Scientist: The target is an XRE-family helix-turn-helix transcriptional regulator from Prosthecobacter, possibly just one domain: MTAEQIRTYRESKGLTQSQFASMLRVSPTAVTQWEKGQTPSGPASLLLEHLIENAPLFSCQGDTEGDLPLTLHEWETLERLRQALGFPSVREYVLHLIRRGMKMEGC

The starting antibody Fv is: VH: QVQLVQSGAEMKKPGASVKVSCKASGYTDDDYYIHWVRQAPGQGLEWMGWIVLFDGLTNYAQKFQDWVTMTRDTSINTAYMELRLRSDDTAVYYCARLLFPDGYTILADWGQGTLVTVSS VL: DIQMTQSPSFLSASVGDRVTITCRASQGIENWLAWYQQKPGKAPKLLIYAADTLERGVPSRFGGSGSGTEFTLTISSLQPEDFATYYCQQSWSTPTTFGPGTKVEIK

Backbone model:
């Protein structure tokens, strides 16, 4: 993953570098260096690859009513539950929840 | 108040299949993850996978991926587990309902178990 | 896959004894641990979830503690109905896995 991919993901969540570092449990300096081109390593790189590869289902830059903003707490809850249930990603788990909700509405 | 009632004991030969049923009765909330867990005689518990009663979505343990098929019939709130048997598949097979207390996952309601005996 | 171990495998105790059973996970599972009681010929019964939260209807003599990789089930004053096999279970990720069990017998 590139420095631009990391920056784009962080900005799409409306996070400062310091807030993003807190979410990933790394130093703010680490995030600053990543966005300057240093390659992420260790446990944070695995989480970061997961987040970028599983881009938000409902978030698009500058986009319309298809954007569904999630708080960090909501995202973390979904990540935890998708792992507990064995869904391959938060995206797959959220799609499952949405499809179930649509069928219960009689569609 | 939810009760899970399973089908009766089965005796089978290696190479046969068994289909165990698990009927949910009581409260009609149809958002059930039904887990299947087995226990060989004198041994511990082994998770096989789950099925969602509402839409039939499944997640199989990798060990059972090629041997188990889970299905359901929503009209009678019944889950099914079908297993292609080998000689070491003698076990009690349980179904259990998943609940989400405080955002955790637990297996709170269990069926009574179905003994499947595989003998040559 | 997360391996679960328990100690002891077997213990002999008298009514009124304090009993302690230990469970260990092969990797961190935070507090995503449950304890079950199983009597011969019966399905497992949930006692504790989230490492330390007592399931409704379970006697207060049962208690749980621990986080990360090491967990303890305690029975403060063993009763005749407590002679059973006890299993821990991690629900952190699939496949959800159980400990091998601890059999508690009458001395």
């Amino acid at each position: 993953m590139t420095a631009e991919q990391i920056r784009t993901y962080r900005e799409s969540k409306g996070l400062t570098q310091s807030q993003f570092a807190s979410m990933l449990r790394v130093s703010p300096t680490a995030v600053t260096q990543w966005e300057k081109g240093q390659t992420p390593s260790g446990p944070a790189s695995l989480l970061l690859e997961h987040l970028i590869e599983n881009a938000p289902l409902f978030s698009c830059q500058g986009d319309t009513e298809g954007d569904l903003p999630l708080t960090l707490h909501e995202w973390e809850t979904l990540e935890r539950l998708r792992q507990a249930l064995g869904f391959p990603s938060v995206r797959e788990y959220v799609l499952h929840l949405i499809r179930r909700g649509m069928k219960m509405e009689g569609c | 108040q939810v009760q899970l009632v399973q089908s009766g004991a089965e005796m089978k030969k290696p190479g046969a299949s068994v289909k165990v049923s698990c009927k949910a009765s009581g409260y009609t909330d149809d958002d059930y993850y039904i887990h299947w867990v087995r226990q060989a005689p004198g041994q511990g518990l082994e998770w096989m996978g789950w099925i969602v009663l509402f839409d039939g979505l499944t997640n199989y343990a990798q060990k059972f991926q090629d041997w188990v098929t889970m299905t359901r019939d929503t009209s009678i709130n019944t889950a099914y587990m079908e297993l292609r048997l080998r000689s070491d598949d003698t076990a009690v097979y349980y179904c259990a309902r998943l609940l989400f207390p405080d955002g955790y996952t637990i297996l709170a309601d269990w069926g009574q178990g179905t003994l499947v005996t595989v003998s040559s | 896959d997360i391996q679960m171990t328990q100690s002891p495998s077997f213990l002999s105790a008298s009514v009124g004894d304090r009993v302690t059973i230990t469970c260990r996970a092969s990797q961190g599972i935070e507090n995503w641990l449950a304890w079950y009681q199983q009597k011969p010929g019966k399905a497992p019964k949930l006692l504790i979830y989230a490492a330390d939260t007592l399931e409704r209807g379970v006697p207060s003599r049962f208690g749980g503690s621990g986080s990360g990789t090491e967990f303890t089930l305690t029975i403060s004053s063993l009763q005749p109905e407590d002679f059973a096999t006890y299993y821990c279970q991690q629900s952190w990720s699939t496949p959800t896995t159980f400990g091998p069990g601890t059999k508690v017998e009458i001395k």

Where is the site?

Colleague: On a helical patch of the target, from Arg80 to Leu85 and from Tyr93 to Met104, plus loop residues Gly86 and Phe87. Antibody residues carry HC or LC for heavy or light chain, numbered sequentially along each; unprefixed residues are the target's. Every structure and binding outcome here is computed, not measured.

Scientist: HC Tyr33 packs against Leu85 and hydrogen-bonds to His96; LC Ser91 grazes Arg80 and Ala84. Is HC Y33T with LC S91N predicted to bind better?

Colleague: No, predicted worse. HC Thr33 only brushes Arg100, and LC Asn91 brushes Ala84. Threonine is probably too short to replace the ring and its hydroxyl.

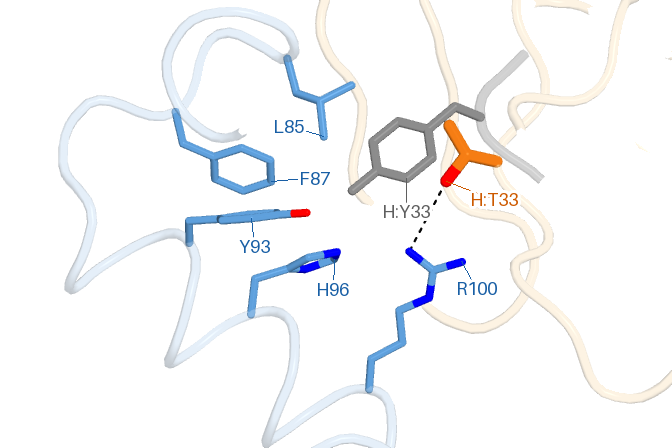
HC Y33T near Leu85, His96 and Arg100, with the old side chain gray, the new orange and target residues blue. These views use one predicted model apiece and draw its polar contacts as dashes; a bond that most other predictions lack is treated as absent in the text.

Scientist: HC Asn59 hydrogen-bonds to the Leu85 and Gly86 backbone, and LC Thr94 rests on both residues. Are HC N59H, LC T94H and LC S91R bad news?

Colleague: Yes, predicted binding suffers badly, and no reliable pose emerges. Three larger side chains may crowd this turn.

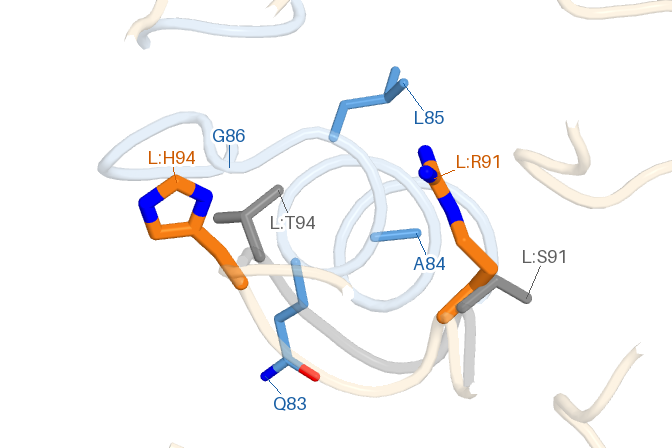
LC T94H and S91R laid onto the earlier pose, near Gln83 through Gly86.

Scientist: HC Thr105 skims Leu81, Ala84 and Leu85; LC Ser93 skims Gln83 and Ala84. Would HC T105V with LC S93V bind better or worse?

Colleague: Neither; the prediction is about the same, so the starting design stays. Both valines remain peripheral, probably too exposed for their hydrophobicity to help.

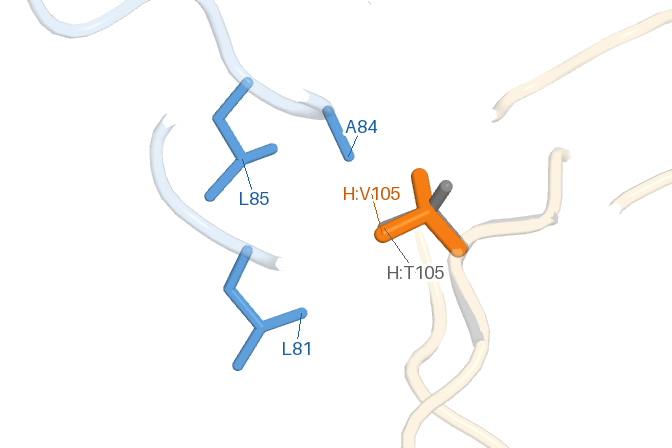
HC T105V beside Leu81, Ala84 and Leu85.

Scientist: HC Asp31 salt-bridges Arg100. HC Trp50 covers Leu85 and Phe87 and hydrogen-bonds to the Leu85 backbone. With HC D31Q and W50F, gain or loss?

Colleague: A predicted loss. HC Gln31 hydrogen-bonds to Arg100 and touches Met104, but HC Phe50 keeps only the Leu85 packing. Losing the indole's hydrogen bond and breadth may be the cost.

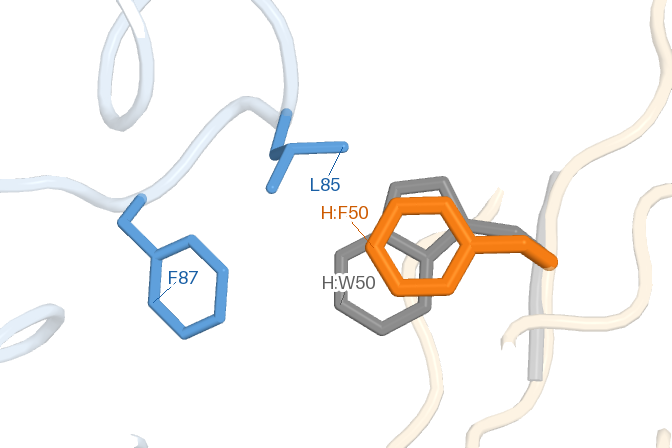
HC W50F beside Leu85 and Phe87.

Scientist: HC Phe54 lies against Arg100, Lys103 and Met104. Is HC F54Y, with Y33W at the Leu85 and His96 contact, likely to be stickier?

Colleague: No, predicted less sticky. HC Trp33 reaches Leu85 and Phe87 but lacks the His96 hydrogen bond, and HC Tyr54 loses Lys103. Larger rings may fit less well.

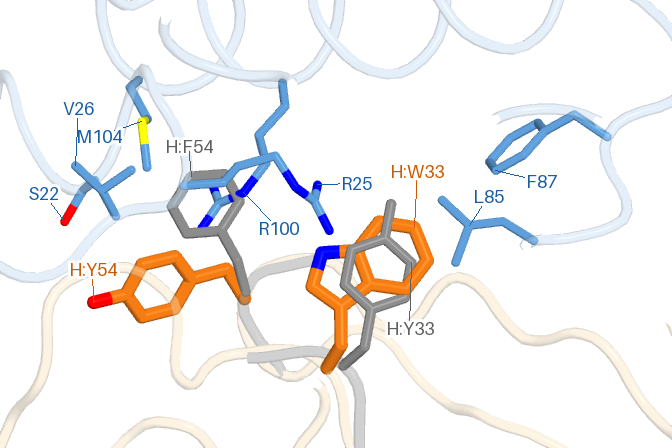
HC F54Y and Y33W near Leu85, Phe87, Arg100 and Met104, with the old binder laid onto the new pose.

Scientist: Does HC Y33K with T105S, changing that tyrosine and the threonine skimming Leu85, represent an improvement?

Colleague: No, a large predicted regression, without a dependable pose. Lysine plausibly suits neither greasy Leu85 nor nearby, positive Arg100.

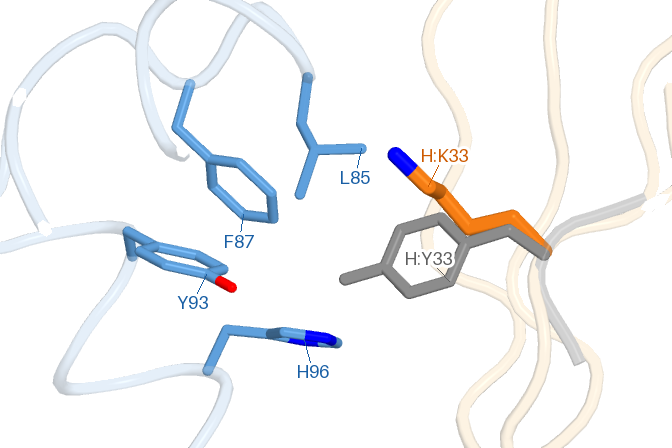
HC Y33K laid onto the earlier pose, near Leu85, Phe87, Tyr93 and His96.

Scientist: Take HC F54L at the Arg100 to Met104 patch, N59L at the backbone hydrogen bonds, and P101K, where proline has no steady contact. A better binder?

Colleague: Yes, predicted better, and all three carry forward. HC Leu54 packs against Arg100 and Lys103, HC Leu59 against Gly86, and HC Lys101 stays clear. HC Leu98 now meets Leu85. Packing may compensate for the lost hydrogen bonds, but no single mutation can be credited.

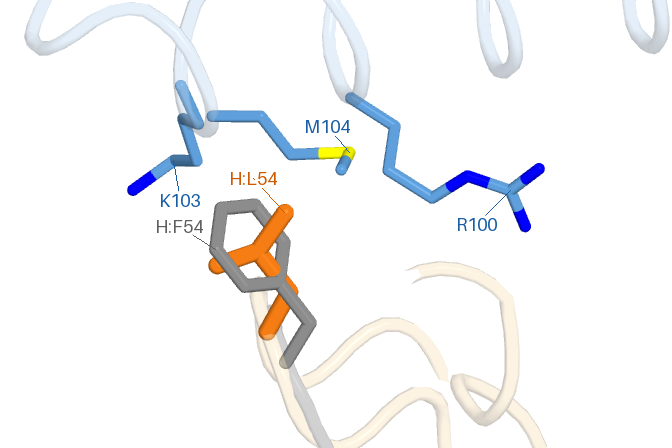
HC F54L beside Arg100, Lys103 and Met104.

Scientist: HC Asp55 touches Lys103, HC Leu57 sits on Phe87 and His96, and HC Leu98 on Leu85. Are HC D55A, L57P and L98N bad news?

Colleague: Yes, predicted binding falls far below the best design so far. HC Pro57 keeps only His96, the other two barely reach their partners, and HC Leu54 loses its packing. Proline may distort the loop.

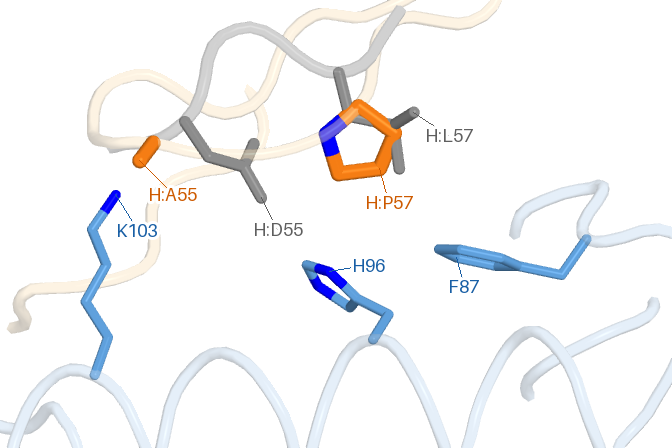
HC L57P and D55A near Phe87, His96 and Lys103, with the old binder laid onto the new pose.

Scientist: In the best design so far, neither HC Asp30 nor HC Asp31 holds a steady contact. Would HC D30T with D31N bind better or worse?

Colleague: Better, by prediction, so both stay. HC Asn31 hydrogen-bonds to Arg100 and packs against Met104, while HC Thr30 stays clear. HC Tyr33 switches its hydrogen bond from His96 to Arg100. A neutral amide may suit this partly hydrophobic spot.

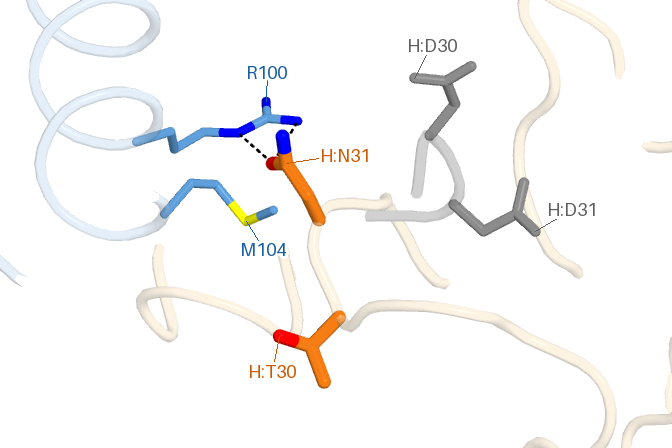
HC D31N and D30T near Arg100 and Met104, with the old binder laid onto the new pose.

Scientist: HC Tyr33 now touches Leu85 and Arg100, and HC Leu54 spans Arg100, Lys103 and Met104. With HC Y33F and L54F, gain or loss?

Colleague: A predicted loss. HC Phe33 packs against Leu85 and Phe87 but cannot hydrogen-bond to Arg100, and HC Phe54 misses Met104. The tyrosine hydroxyl probably matters, though it isn't changed alone.

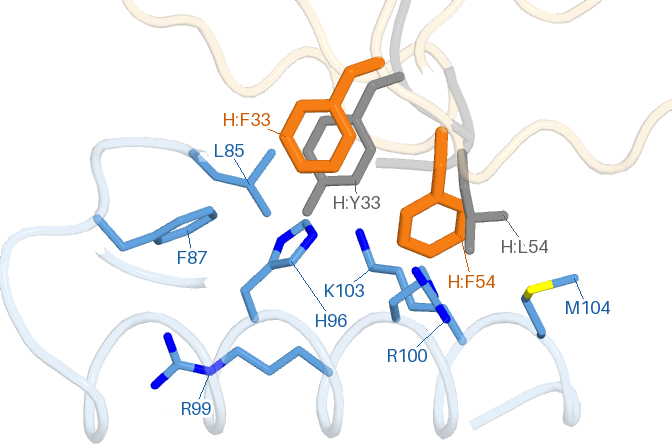
HC Y33F and L54F near Leu85, Phe87, Arg100 and Met104.

Scientist: HC Trp50 holds Leu85 and Phe87, HC Phe100 covers Leu81 and Leu85, and LC Trp92 lies against Arg80. Are HC W50I, HC F100I and LC W92K likely to add stickiness?

Colleague: No, predicted far less sticky, with no trustworthy pose. Removing three aromatic rings probably strips out the core packing, and lysine may repel Arg80.

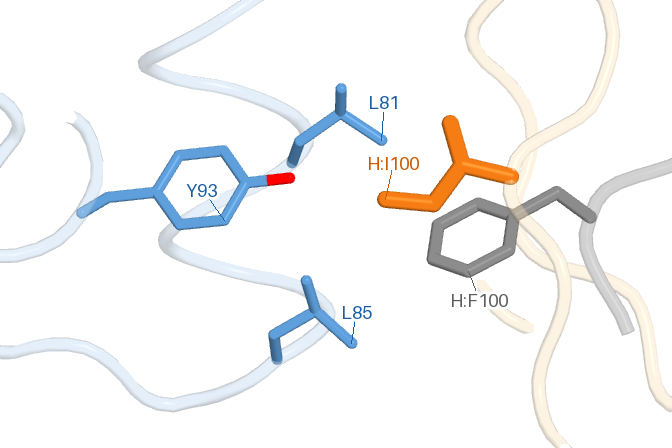
HC F100I beside Leu81, Leu85 and Tyr93.

Scientist: HC Asp55 now hydrogen-bonds to His96, beside HC Leu54 on Arg100, Lys103 and Met104. Is HC L54R with D55E an improvement?

Colleague: No, a large predicted regression. HC Arg54 bonds to the Lys103 backbone and touches Met104, and HC Glu55 keeps His96, but HC Tyr33 and Val52 lose Arg100. Arginine may be unwelcome between two positive residues.

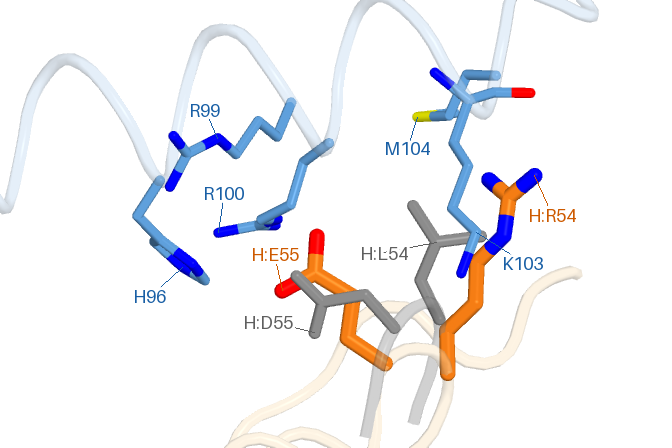
HC L54R and D55E near His96, Arg100, Lys103 and Met104.

Scientist: HC Leu57 rests on Phe87 and His96, HC Leu98 now only grazes Leu85, and LC Ser91 grazes Ala84. Are HC L57N, HC L98V and LC S91A predicted to bind better?

Colleague: No, predicted far worse, and the pose is uncertain. Polar asparagine against Phe87 is the likeliest suspect.

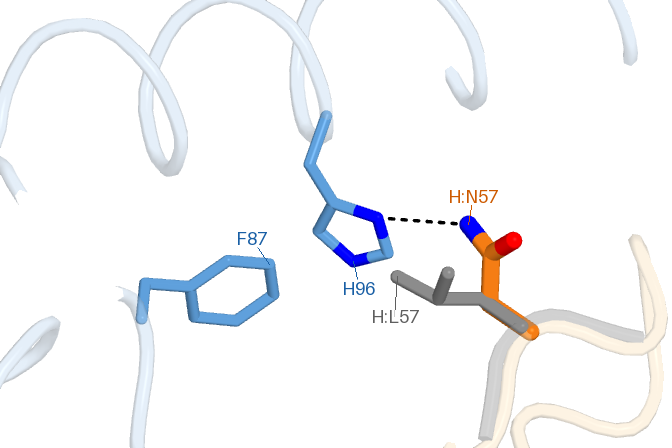
HC L57N beside Phe87 and His96.

Scientist: HC Asn31 engages Arg100 and Met104; LC Thr94 packs against Leu85 and Gly86. Is HC N31D with LC T94A bad news?

Colleague: Yes, predicted binding suffers. HC Asp31 bonds to Arg100 only through its backbone and loses Met104. LC Ala94 trades its packing for a backbone hydrogen bond with Gln83. This fits a preference for asparagine at HC 31.

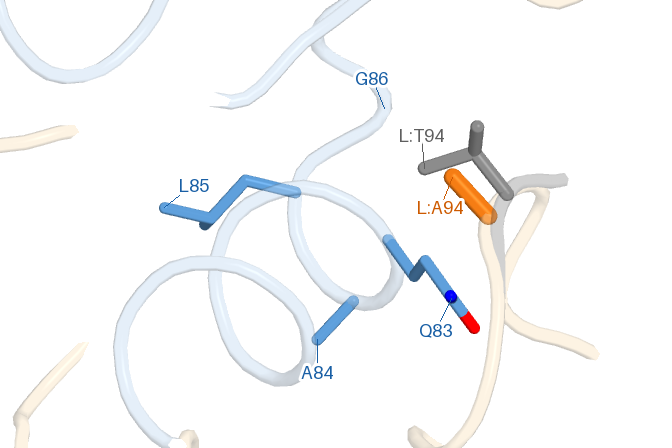
LC T94A beside Gln83, Ala84, Leu85 and Gly86.

Scientist: HC Asp29 touches Met104, and LC Trp92 packs against Arg80 and bonds to it through its backbone. Would HC D29Y with LC W92D bind better or worse?

Colleague: Far worse, in the prediction. HC Tyr29 makes no lasting contact, and LC Asp92 leaves Arg80 to hydrogen-bond with Gln83. An opposite charge apparently cannot replace a broad ring against arginine.

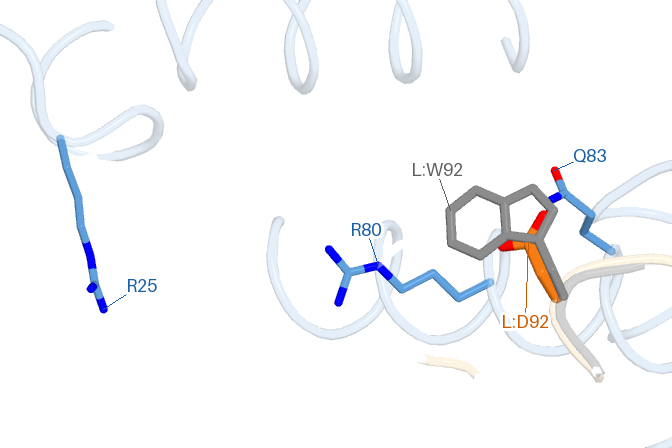
LC W92D near Arg25, Arg80 and Gln83.

Scientist: HC Ile34 has no steady contact, while LC Thr94 sits on Leu85 and Gly86. With HC I34M and LC T94S, gain or loss?

Colleague: A predicted gain, and both are kept. LC Ser94 forms a backbone hydrogen bond with Gln83, HC Met34 stays off the target, and HC Val52 regains His96. Alanine makes the same Gln83 bond in a weaker variant, so the contacts don't fully explain this.

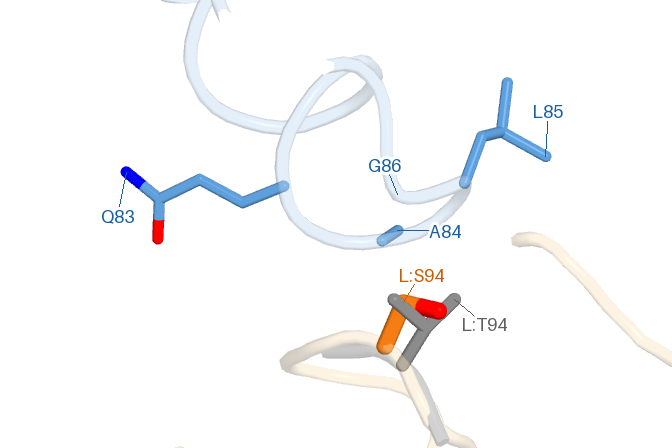
LC T94S beside Gln83, Ala84, Leu85 and Gly86.

Scientist: HC Leu54 covers Arg100, Lys103 and Met104, HC Leu59 rests on Gly86, and HC Leu98 grazes Leu85. Are HC L54F, L59R and L98Y likely to be stickier?

Colleague: No, predicted far less sticky. HC Phe54 keeps those partners and HC Tyr98 packs against Leu85, but HC Arg59 only skims the Gly86 loop, and HC Tyr33 loses Arg100. The added bulk may disturb the fit.

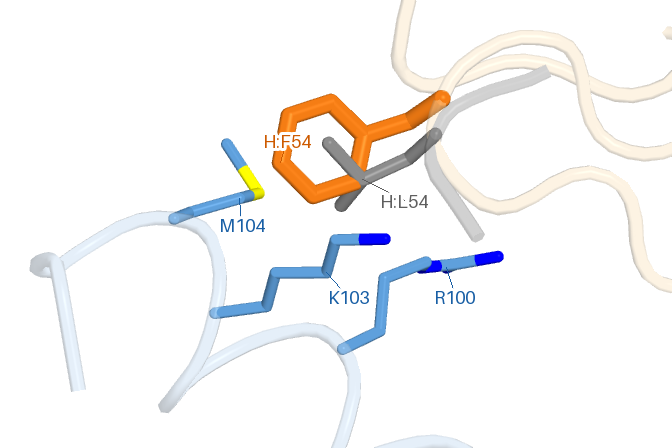
HC L54F beside Arg100, Lys103 and Met104.

Scientist: Which design comes out best overall?

Colleague: The one with HC D30T, D31N, I34M, F54L, N59L and P101K, plus LC T94S. It is predicted to bind far better than the start, with moderate confidence in the interface: VH: QVQLVQSGAEMKKPGASVKVSCKASGYTDTNYYMHWVRQAPGQGLEWMGWIVLLDGLTLYAQKFQDWVTMTRDTSINTAYMELRLRSDDTAVYYCARLLFKDGYTILADWGQGTLVTVSS VL: DIQMTQSPSFLSASVGDRVTITCRASQGIENWLAWYQQKPGKAPKLLIYAADTLERGVPSRFGGSGSGTEFTLTISSLQPEDFATYYCQQSWSSPTTFGPGTKVEIK

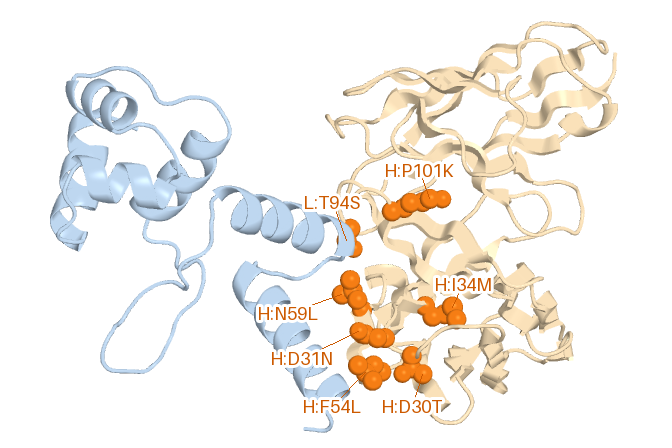
The final complex, target pale blue and binder pale orange, with side chains that differ from the start as orange spheres.

Scientist: So what does this target want?

Colleague: The predictions favor aromatic cover for its hydrophobic patch: HC Trp50 on Phe87, bonding to the Leu85 backbone, and HC Phe100 on Leu81 and Leu85. LC Trp92 and Trp32 lie against Arg80. Arg100 takes neutral hydrogen-bonding partners, HC Tyr33 and Asn31. Medium aliphatic side chains fill in: HC Val52 and Leu57 at His96, HC Leu54 along Arg100, Lys103 and Met104, and HC Leu59 at Gly86. A small LC Ser94 fits beside Gln83.

The predictions argue against replacing HC Tyr33, Trp50, Leu57 or LC Trp92, placing positive charges near Arg100 and Lys103, and crowding the Gly86 turn. Since every variant combines mutations, each single-position preference remains an inference.